# Shaping a nanobody against a Nocardioides DUF1905 protein

A phenylalanine on a loop was the landmark of this site on the DUF1905 domain-containing protein from Nocardioides, and all three CDRs of the starting nanobody gathered around it. Every structure and outcome here came from computation rather than measurement, so real binding may differ.

Target sequence: MESAAAGGEPDGGGTWEFEAEPWPYETGSWVFVTLPEDVDEEVRLLSGPRRGFGSVRVEVSCGSSTWSTSVFPSADGFVLPLKAAVRRAELLEVGSPARFTLRLL

Starting nanobody: QVQLVESGGGLVQAGGSLRLSCAASGRTSDIFIMGWFRQAPGKERESVAAINLPLGRTHYADSVKGRFTISRDNSKNTVYLQMNSLKPEDTAVYYCAADVGARGVEVSDYDYWGQGTQVTVSS

The predicted pose of the binder on its target:
């Protein structure tokens, strides 16, 4: 088996798997996860030119869901928004860690 | 669903100012980004300014940086576009738009659109 996929894959449309705990936006139906520091750093290094708001387009997988969105810069690193429909489909709860796969687009 | 209503357009002399307003109603808690776009005759609709409602971040097209300011009311149902130092090149129909998918600032990223308000800048 080709072992190039073991560990991190920082180049050529990098893909990361990580665990993160959803946290709430104060109002509205949006909840976020913060990318772990090592994933955040690699996304910064491997992403191309930033889009509006300094964001990076990504494909995200969690459980059986895969969707396209963006990660946005914040004081604590890139944050990934999770809208209510995704949270309902995957039973994501504030304070309960979940596993995500994130791929650069 | 979300409804967006623009107001504040009109005729102004070059160098003047206008303030556009966009009132949102309906399921406004689903809105992640609100933006202003414009379309001049014979041109593609283009991004002008946008604000990321949860995080408070703003984005401006290069052609309007330093002259236009996007802001939001504390009530969170209205965004504004303050347009200063207006030029004839700013003449266009201005549209308010809302993105519920957290995608970005491109025209194709927005789900809901207002009817538009005309801004005409005379030389």
């Amino acid at each position: 088996m080709e072992s190039a996929a073991a560990g991190g894959e920082p180049d050529g449309g990098g893909t990361w798997e990580f665990e993160a705990e959803p946290w709430p936006y104060e109002t509205g139906s949006w909840v976020f996860v913060t990318l772990p520091e090592d994933v955040d750093e690699e996304v910064r290094l491997l992403s191309g030119p930033r889009r509006g708001f300094g964001s990076v387009r990504v494909e995200v997988s969690c459980g059986s869901s895969t969707w396209s969105t963006s990660v946005f810069p914040s004081a604590d690193g890139f944050v990934l928004p999770l809208k209510a429909a995704v949270r309902r489909a995957e039973l994501l709860e504030v304070g309960s860690p979940a596993r995500f796969t994130l791929r650069l687009l | 669903q979300v409804q967006l209503v623009e107001s504040g357009g009109g005729l102004v002399q070059a160098g003047g100012s206008l303030r556009l307003s966009c009132a949102a109603s309906g399921r406004t808690s689903d809105i992640f980004i609100m933006g202003w776009f414009r379309q001049a005759p014979g041109k593609e609709r283009e991004s002008v300014a946008a604000i990321n409602l949860p995080l408070g971040r703003t984005h401006y097209a290069d052609s309007v940086k330093g002259r236009f300011t996007i802001s939001r009311d504390n009530s969170k149902n209205t965004v504004y576009l303050q347009m200063n130092s207006l030029k004839p090149e700013d003449t266009a129909v201005y549209y308010c738009a809302a993105d519920v998918g957290a995608r970005g600032v491109e025209v194709s990223d927005y789900d809901y659109w207002g009817q538009g308000t005309q801004v005409t800048v005379s030389s």

Numbering runs sequentially along each chain and follows no antibody scheme. Each mutant was compared with the parent sequence, meaning the best design up to that point. All changes were in the binder, and target residues are always identified as such.

## The CDR loops around the aromatic patch

P54A, in CDR2, left predicted affinity about where it was. The proline had rested against target Y25 and F32, whereas alanine leaned on target W30. Both made a backbone hydrogen bond to target Y25, so the proline ring appeared dispensable. The parent sequence kept P54.

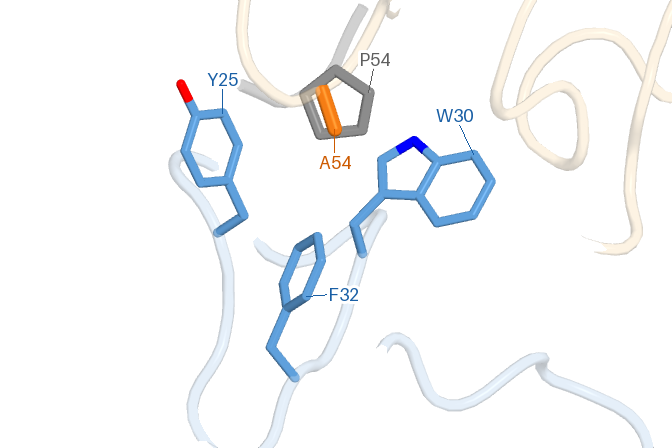
P54A beside target Y25, W30 and F32, with the old side chain in gray, the new one in orange and target residues in blue. Only one of the repeated predictions is pictured each time, with dashes for its possible hydrogen bonds; the text goes by what most predictions agree on, which may be fewer bonds.

F32P in CDR1, together with G101H in CDR3, gave a poorer predicted binder and was dropped. The binder's phenylalanine had nestled among target W30, F32, F72 and P81, while proline reached only target W30. Histidine added a backbone hydrogen bond to target T69, and binder D30 picked up target A84. Lost aromatic packing may have outweighed those gains, although neither change was tested alone.

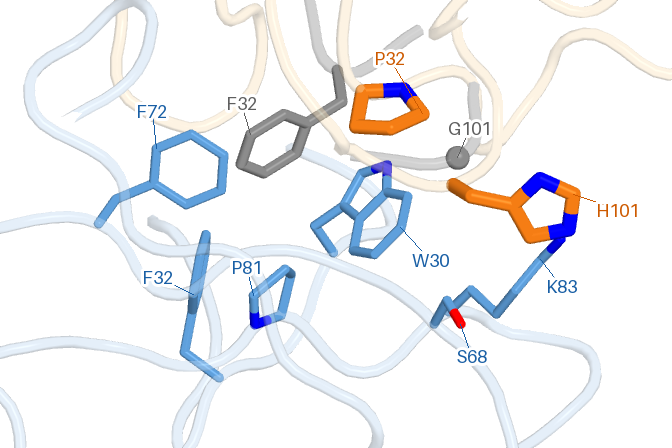
F32P and G101H with target W30, F32, F72, P81 and K83.

With R57W in CDR2, the modelled interaction was essentially unchanged, and arginine stayed. Tryptophan remained against target F53 and exchanged a hydrogen bond to the target P73 backbone for packing against target P73 and S74. Binder I33 and P54 each lost some aromatic contact, which may have offset the added surface.

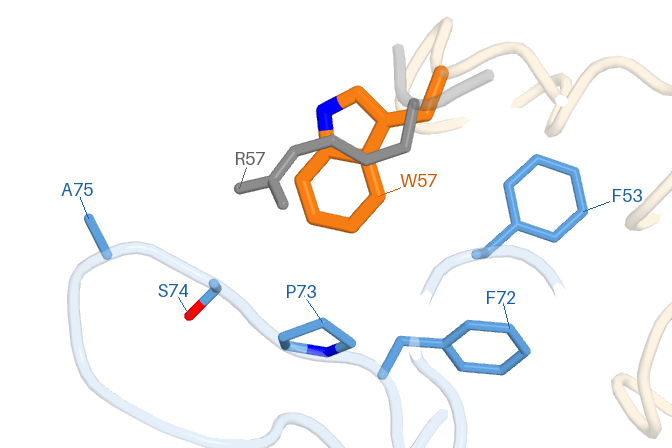
R57W with target F53, F72, P73 and S74.

Predicted affinity decreased sharply with E106I in CDR3, which was discarded. The glutamate had only grazed target R51, yet the mutant could not be placed reliably on the target. Removing a negative charge near an arginine is a plausible cause, but so faint a contact hardly explains the size of the loss.

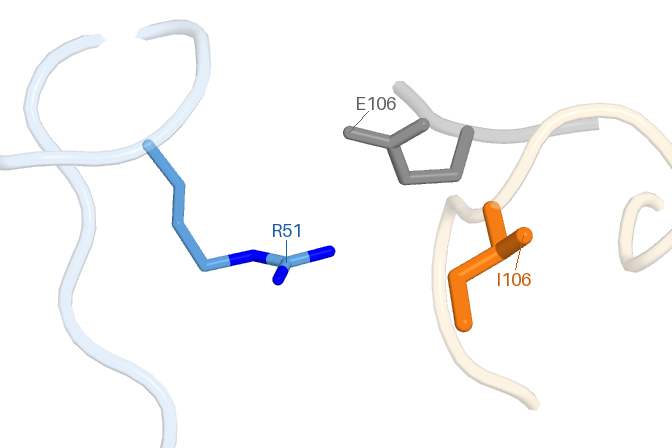
E106I, laid onto the parent sequence's pose, near target R51.

G101N produced a better predicted binder and became the parent sequence. Glycine at this CDR3 position had only brushed target W30 and T69. Asparagine made a backbone hydrogen bond to target T69 and also hydrogen-bonded to target K83. Its small amide probably suited this spot because it can accept a hydrogen bond from lysine.

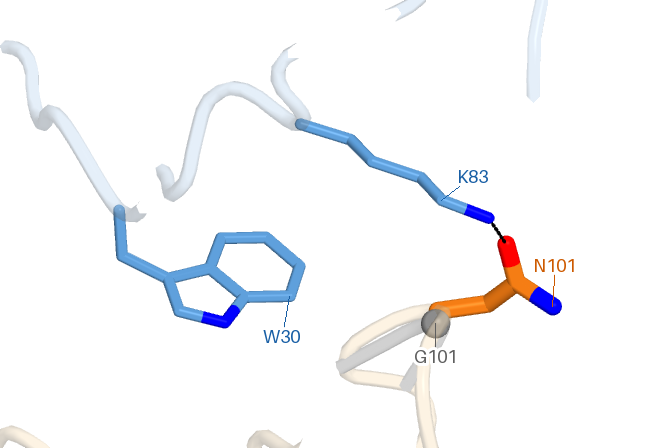
G101N with target W30 and K83.

The CDR1 change I33A made the modelled interaction much weaker and was not retained. Isoleucine had lain against target F53 and F72, and with alanine no dependable binding arrangement emerged. A methyl group was presumably too small to fill the space beside those rings.

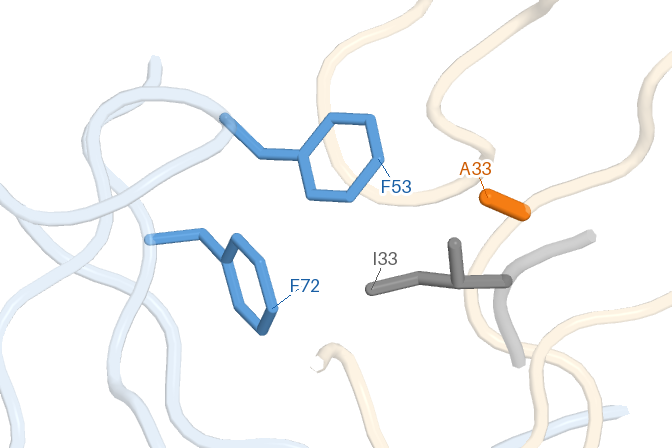
I33A with target F53 and F72.

## The CDR3 strand contact and its surroundings

A102T was a far poorer predicted binder, so alanine remained. That alanine had fitted against target W30 and P81, with a backbone hydrogen bond to target T69 and main-chain pairing with target S70. Threonine still bonded to target S70 and touched target F72, but the original pairing and packing disappeared, as did the bond from binder N101 to target T69. A branched side chain probably crowded a position where the two backbones needed to lie close.

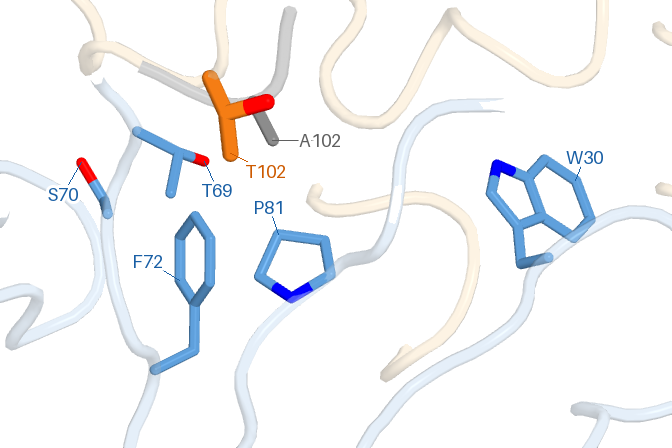
A102T with target W30, T69, S70, F72 and P81.

E106A caused a large decrease in predicted affinity and was set aside. In the parent sequence carrying N101, the glutamate formed a salt bridge with target R51. Alanine held no consistent contact, and the nanobody shifted on the target. Taken with E106I, this suggested that the acidic group helped orient the binder, since neither a small nor a larger hydrocarbon could replace it.

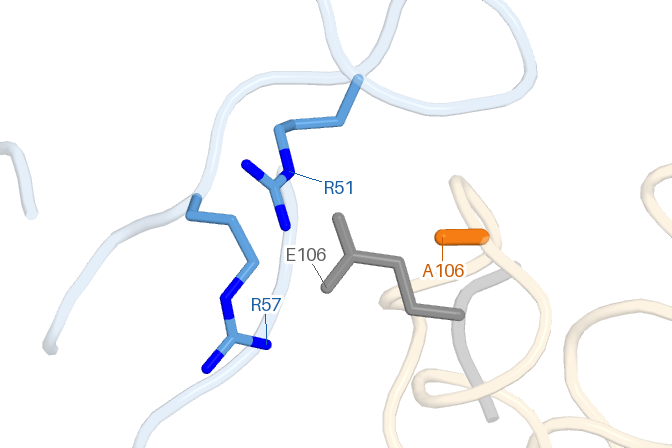
E106A with target R51 and R57.

Back in CDR2, R57V made no appreciable difference to predicted affinity and was not adopted. Valine gave up the hydrogen bond to the target P73 backbone but still met target F53. Arginine, tryptophan and valine all supplied that packing, which may be why the position tolerated such different shapes.

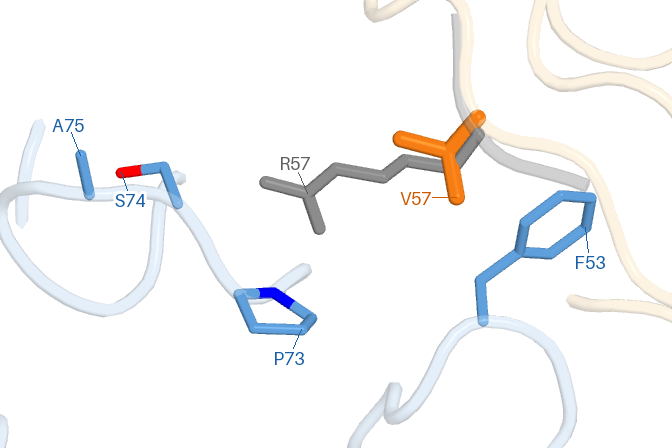
R57V with target F53, P73, S74 and A75.

When N101L and A102H were combined, the modelled interaction became far weaker, and both were rejected. The original residues had hydrogen-bonded to target T69, S70 and K83, whereas the mutant had no trustworthy bound structure. Leucine lacks a polar group, and histidine is much bulkier than alanine. Either could have been responsible.

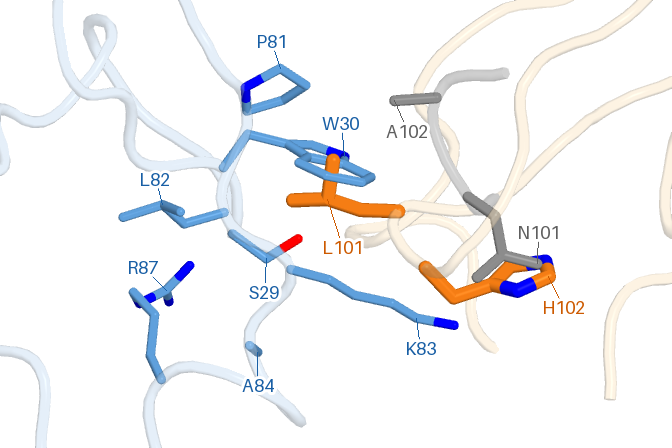
N101L and A102H, laid onto the parent sequence's pose, with target W30, P81, L82, K83 and A84.

N101V on its own decreased predicted affinity steeply, leaving asparagine in place. Valine preserved the backbone hydrogen bond to target T69 but lost the bond to target K83. Histidine had also made that backbone bond in a poorer mutant, so the value of asparagine probably lay in its side chain. Valine's branching may also have strained the loop, given that glycine had managed without the lysine contact.

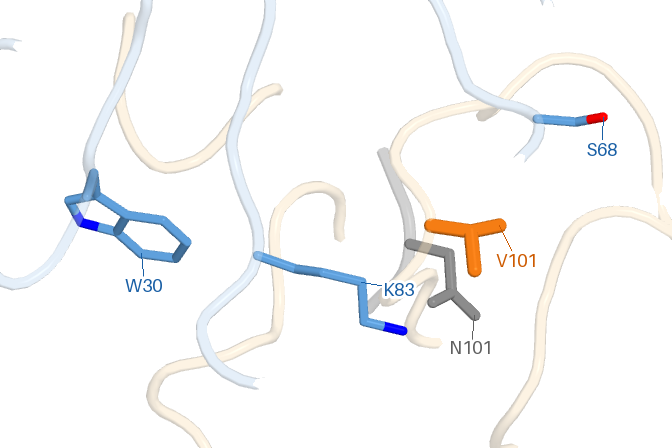
N101V with target W30, S68 and K83.

The modelled interaction got stronger with R103L, which joined G101N in the parent sequence. The CDR3 arginine had touched target S68 but sat close to another positive charge, target R57. Leucine retained the backbone hydrogen bond to target S70 and settled against target R57 and T69. The likely benefit was relief of repulsion, along with nonpolar contact, since arginine offers a hydrocarbon stem as well as a charged tip.

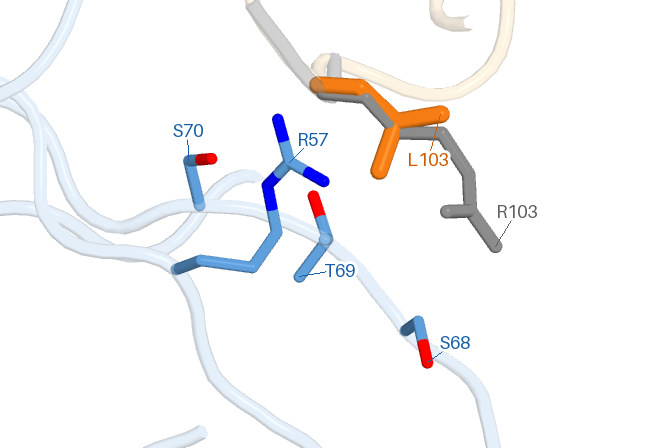
R103L with target R57, S68, T69 and S70.

## The CDR2 face and neighboring loops

N52F and R57Y, both in CDR2, increased predicted affinity and were carried forward together. Asparagine had reached only target F53, while phenylalanine joined the aromatic cluster of target F32, F53 and F72. Binder R57 by then touched only target F53, and tyrosine added packing against target P73 and a hydrogen bond to its backbone. Nearby contacts rearranged, with binder F32 and I33 leaving target F72. This mutant alone could not show how the two changes shared the credit.

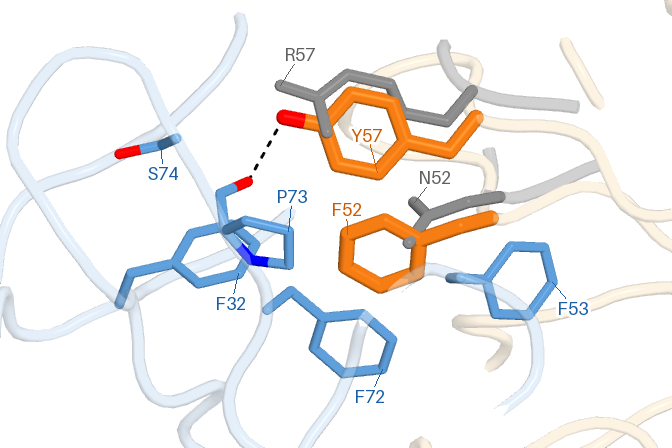
N52F and R57Y with target F32, F53, F72, P73 and S74.

Pairing D30L in CDR1 with V105F in CDR3 yielded a comparable predicted binder, and neither was kept. Position 30 only skimmed target A84 with either side chain. Phenylalanine at 105 maintained valine's contacts with target G52 and F53 and extended to target R51. Backbone hydrogen bonds along CDR3 were reshuffled, including a loss between binder L103 and target S70, perhaps cancelling any gain.

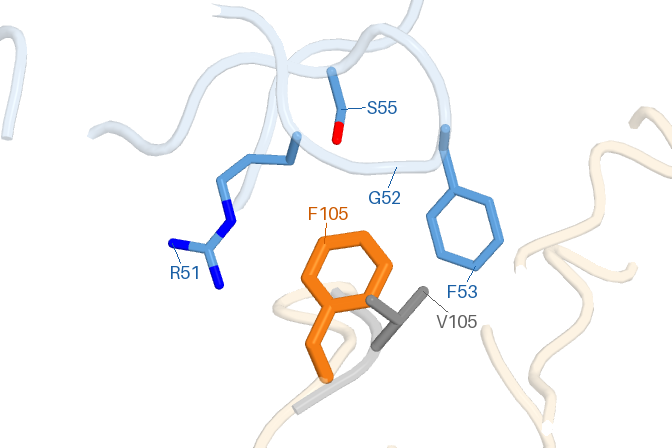
V105F with target R51, G52, F53 and S55.

The reversion F52N weakened the modelled interaction, so phenylalanine stayed. Asparagine again touched only target F53, and although binder L55 took up contacts with target F32 and F72, that apparently did not compensate. Because binder Y57 was present on both sides of the comparison, this isolated a contribution from the ring at position 52.

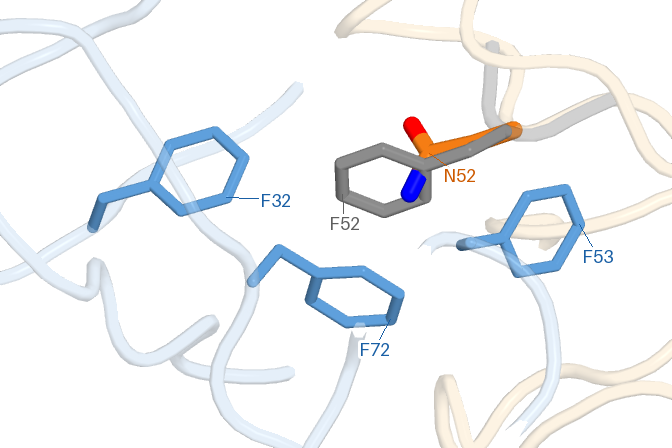
F52N with target F32, F53 and F72.

F32E in CDR1 gave a much poorer predicted binder and went no further. Phenylalanine had been in contact with target W30, P81 and K83, and glutamate kept only the tryptophan. Backbone hydrogen bonds to target W30, Y25 and T69 were also lost elsewhere in the binder. A carboxylate probably fitted badly in this largely nonpolar niche, even with a lysine nearby. The earlier mutant containing F32P was consistent with a need for the ring.

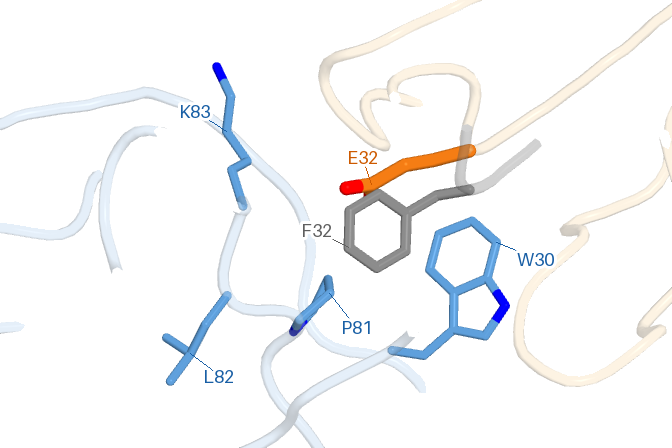
F32E with target W30, P81, L82 and K83.

Predicted affinity held roughly steady with T58I, and the parent sequence was left alone. Threonine and isoleucine both made only glancing contact with target F53. This CDR2 position seemed too peripheral for extra hydrophobicity to matter.

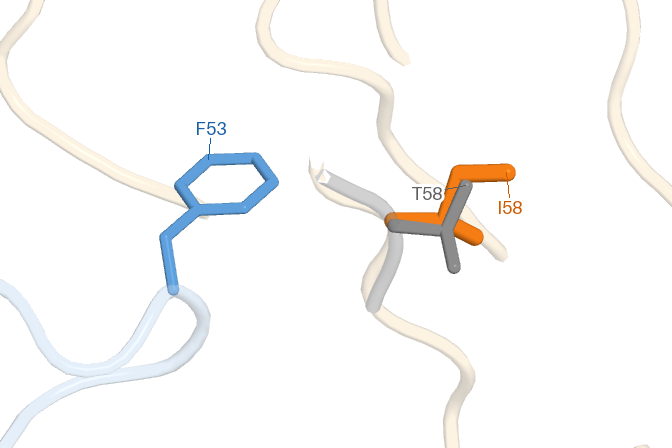
T58I with target F53.

L55F in CDR2, combined with the reversion L103R in CDR3, left the modelled interaction about as strong as before and was not taken up. Leucine at 55 had touched target Y25, and phenylalanine also reached target F32 and V79. Arginine at 103 kept target S68 and S70 but lost leucine's contacts with target R57 and T69. Since R103L had helped earlier, a gain at 55 may have balanced a loss at 103, but L55F was never tested separately.

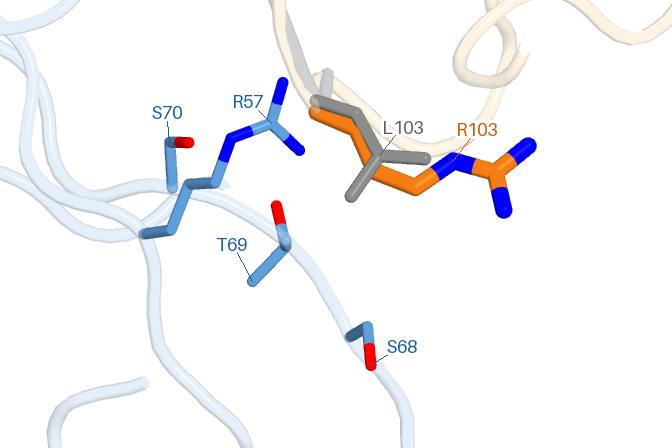
L103R with target R57, S68, T69 and S70.

## The whole interface

The best design carried N52F, R57Y, G101N and R103L, and it was a far better predicted binder than the starting nanobody.

Final sequence: QVQLVESGGGLVQAGGSLRLSCAASGRTSDIFIMGWFRQAPGKERESVAAIFLPLGYTHYADSVKGRFTISRDNSKNTVYLQMNSLKPEDTAVYYCAADVNALGVEVSDYDYWGQGTQVTVSS

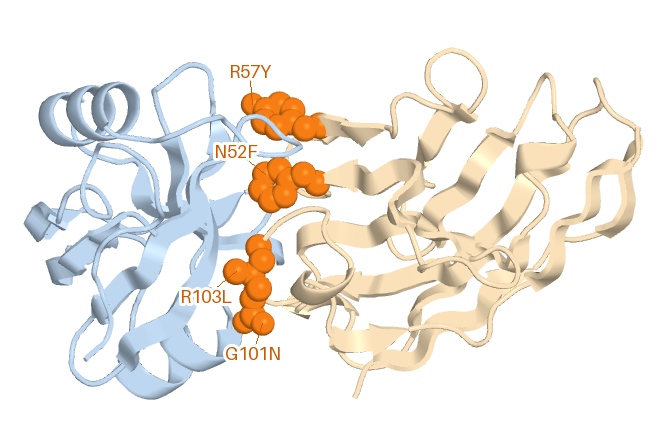
The final complex, with the target in pale blue, the binder in pale orange and the side chains changed from the start as orange spheres.

The predictions favored substantial hydrophobic side chains over the target's aromatic patch. Binder F32 lay against target W30 and P81, binder I33 against target F53, and binder F52 among target F32, F53 and F72. Binder positions 54, 57 and 58 were more forgiving, and extra bulk at 105, tried alongside D30L, brought no clear benefit.

Along CDR3, the predictions favored a small polar amide at 101 for target K83 and a compact alanine at 102, where the backbone paired with target S70. They also preferred uncharged leucine at 103 beside target R57 and glutamate at 106 near target R51, although that salt bridge was not evident in every structure, including the final one. They argued against shrinking binder I33, removing the rings at 32 or 52, enlarging A102, and putting nonpolar side chains at 101 or 106.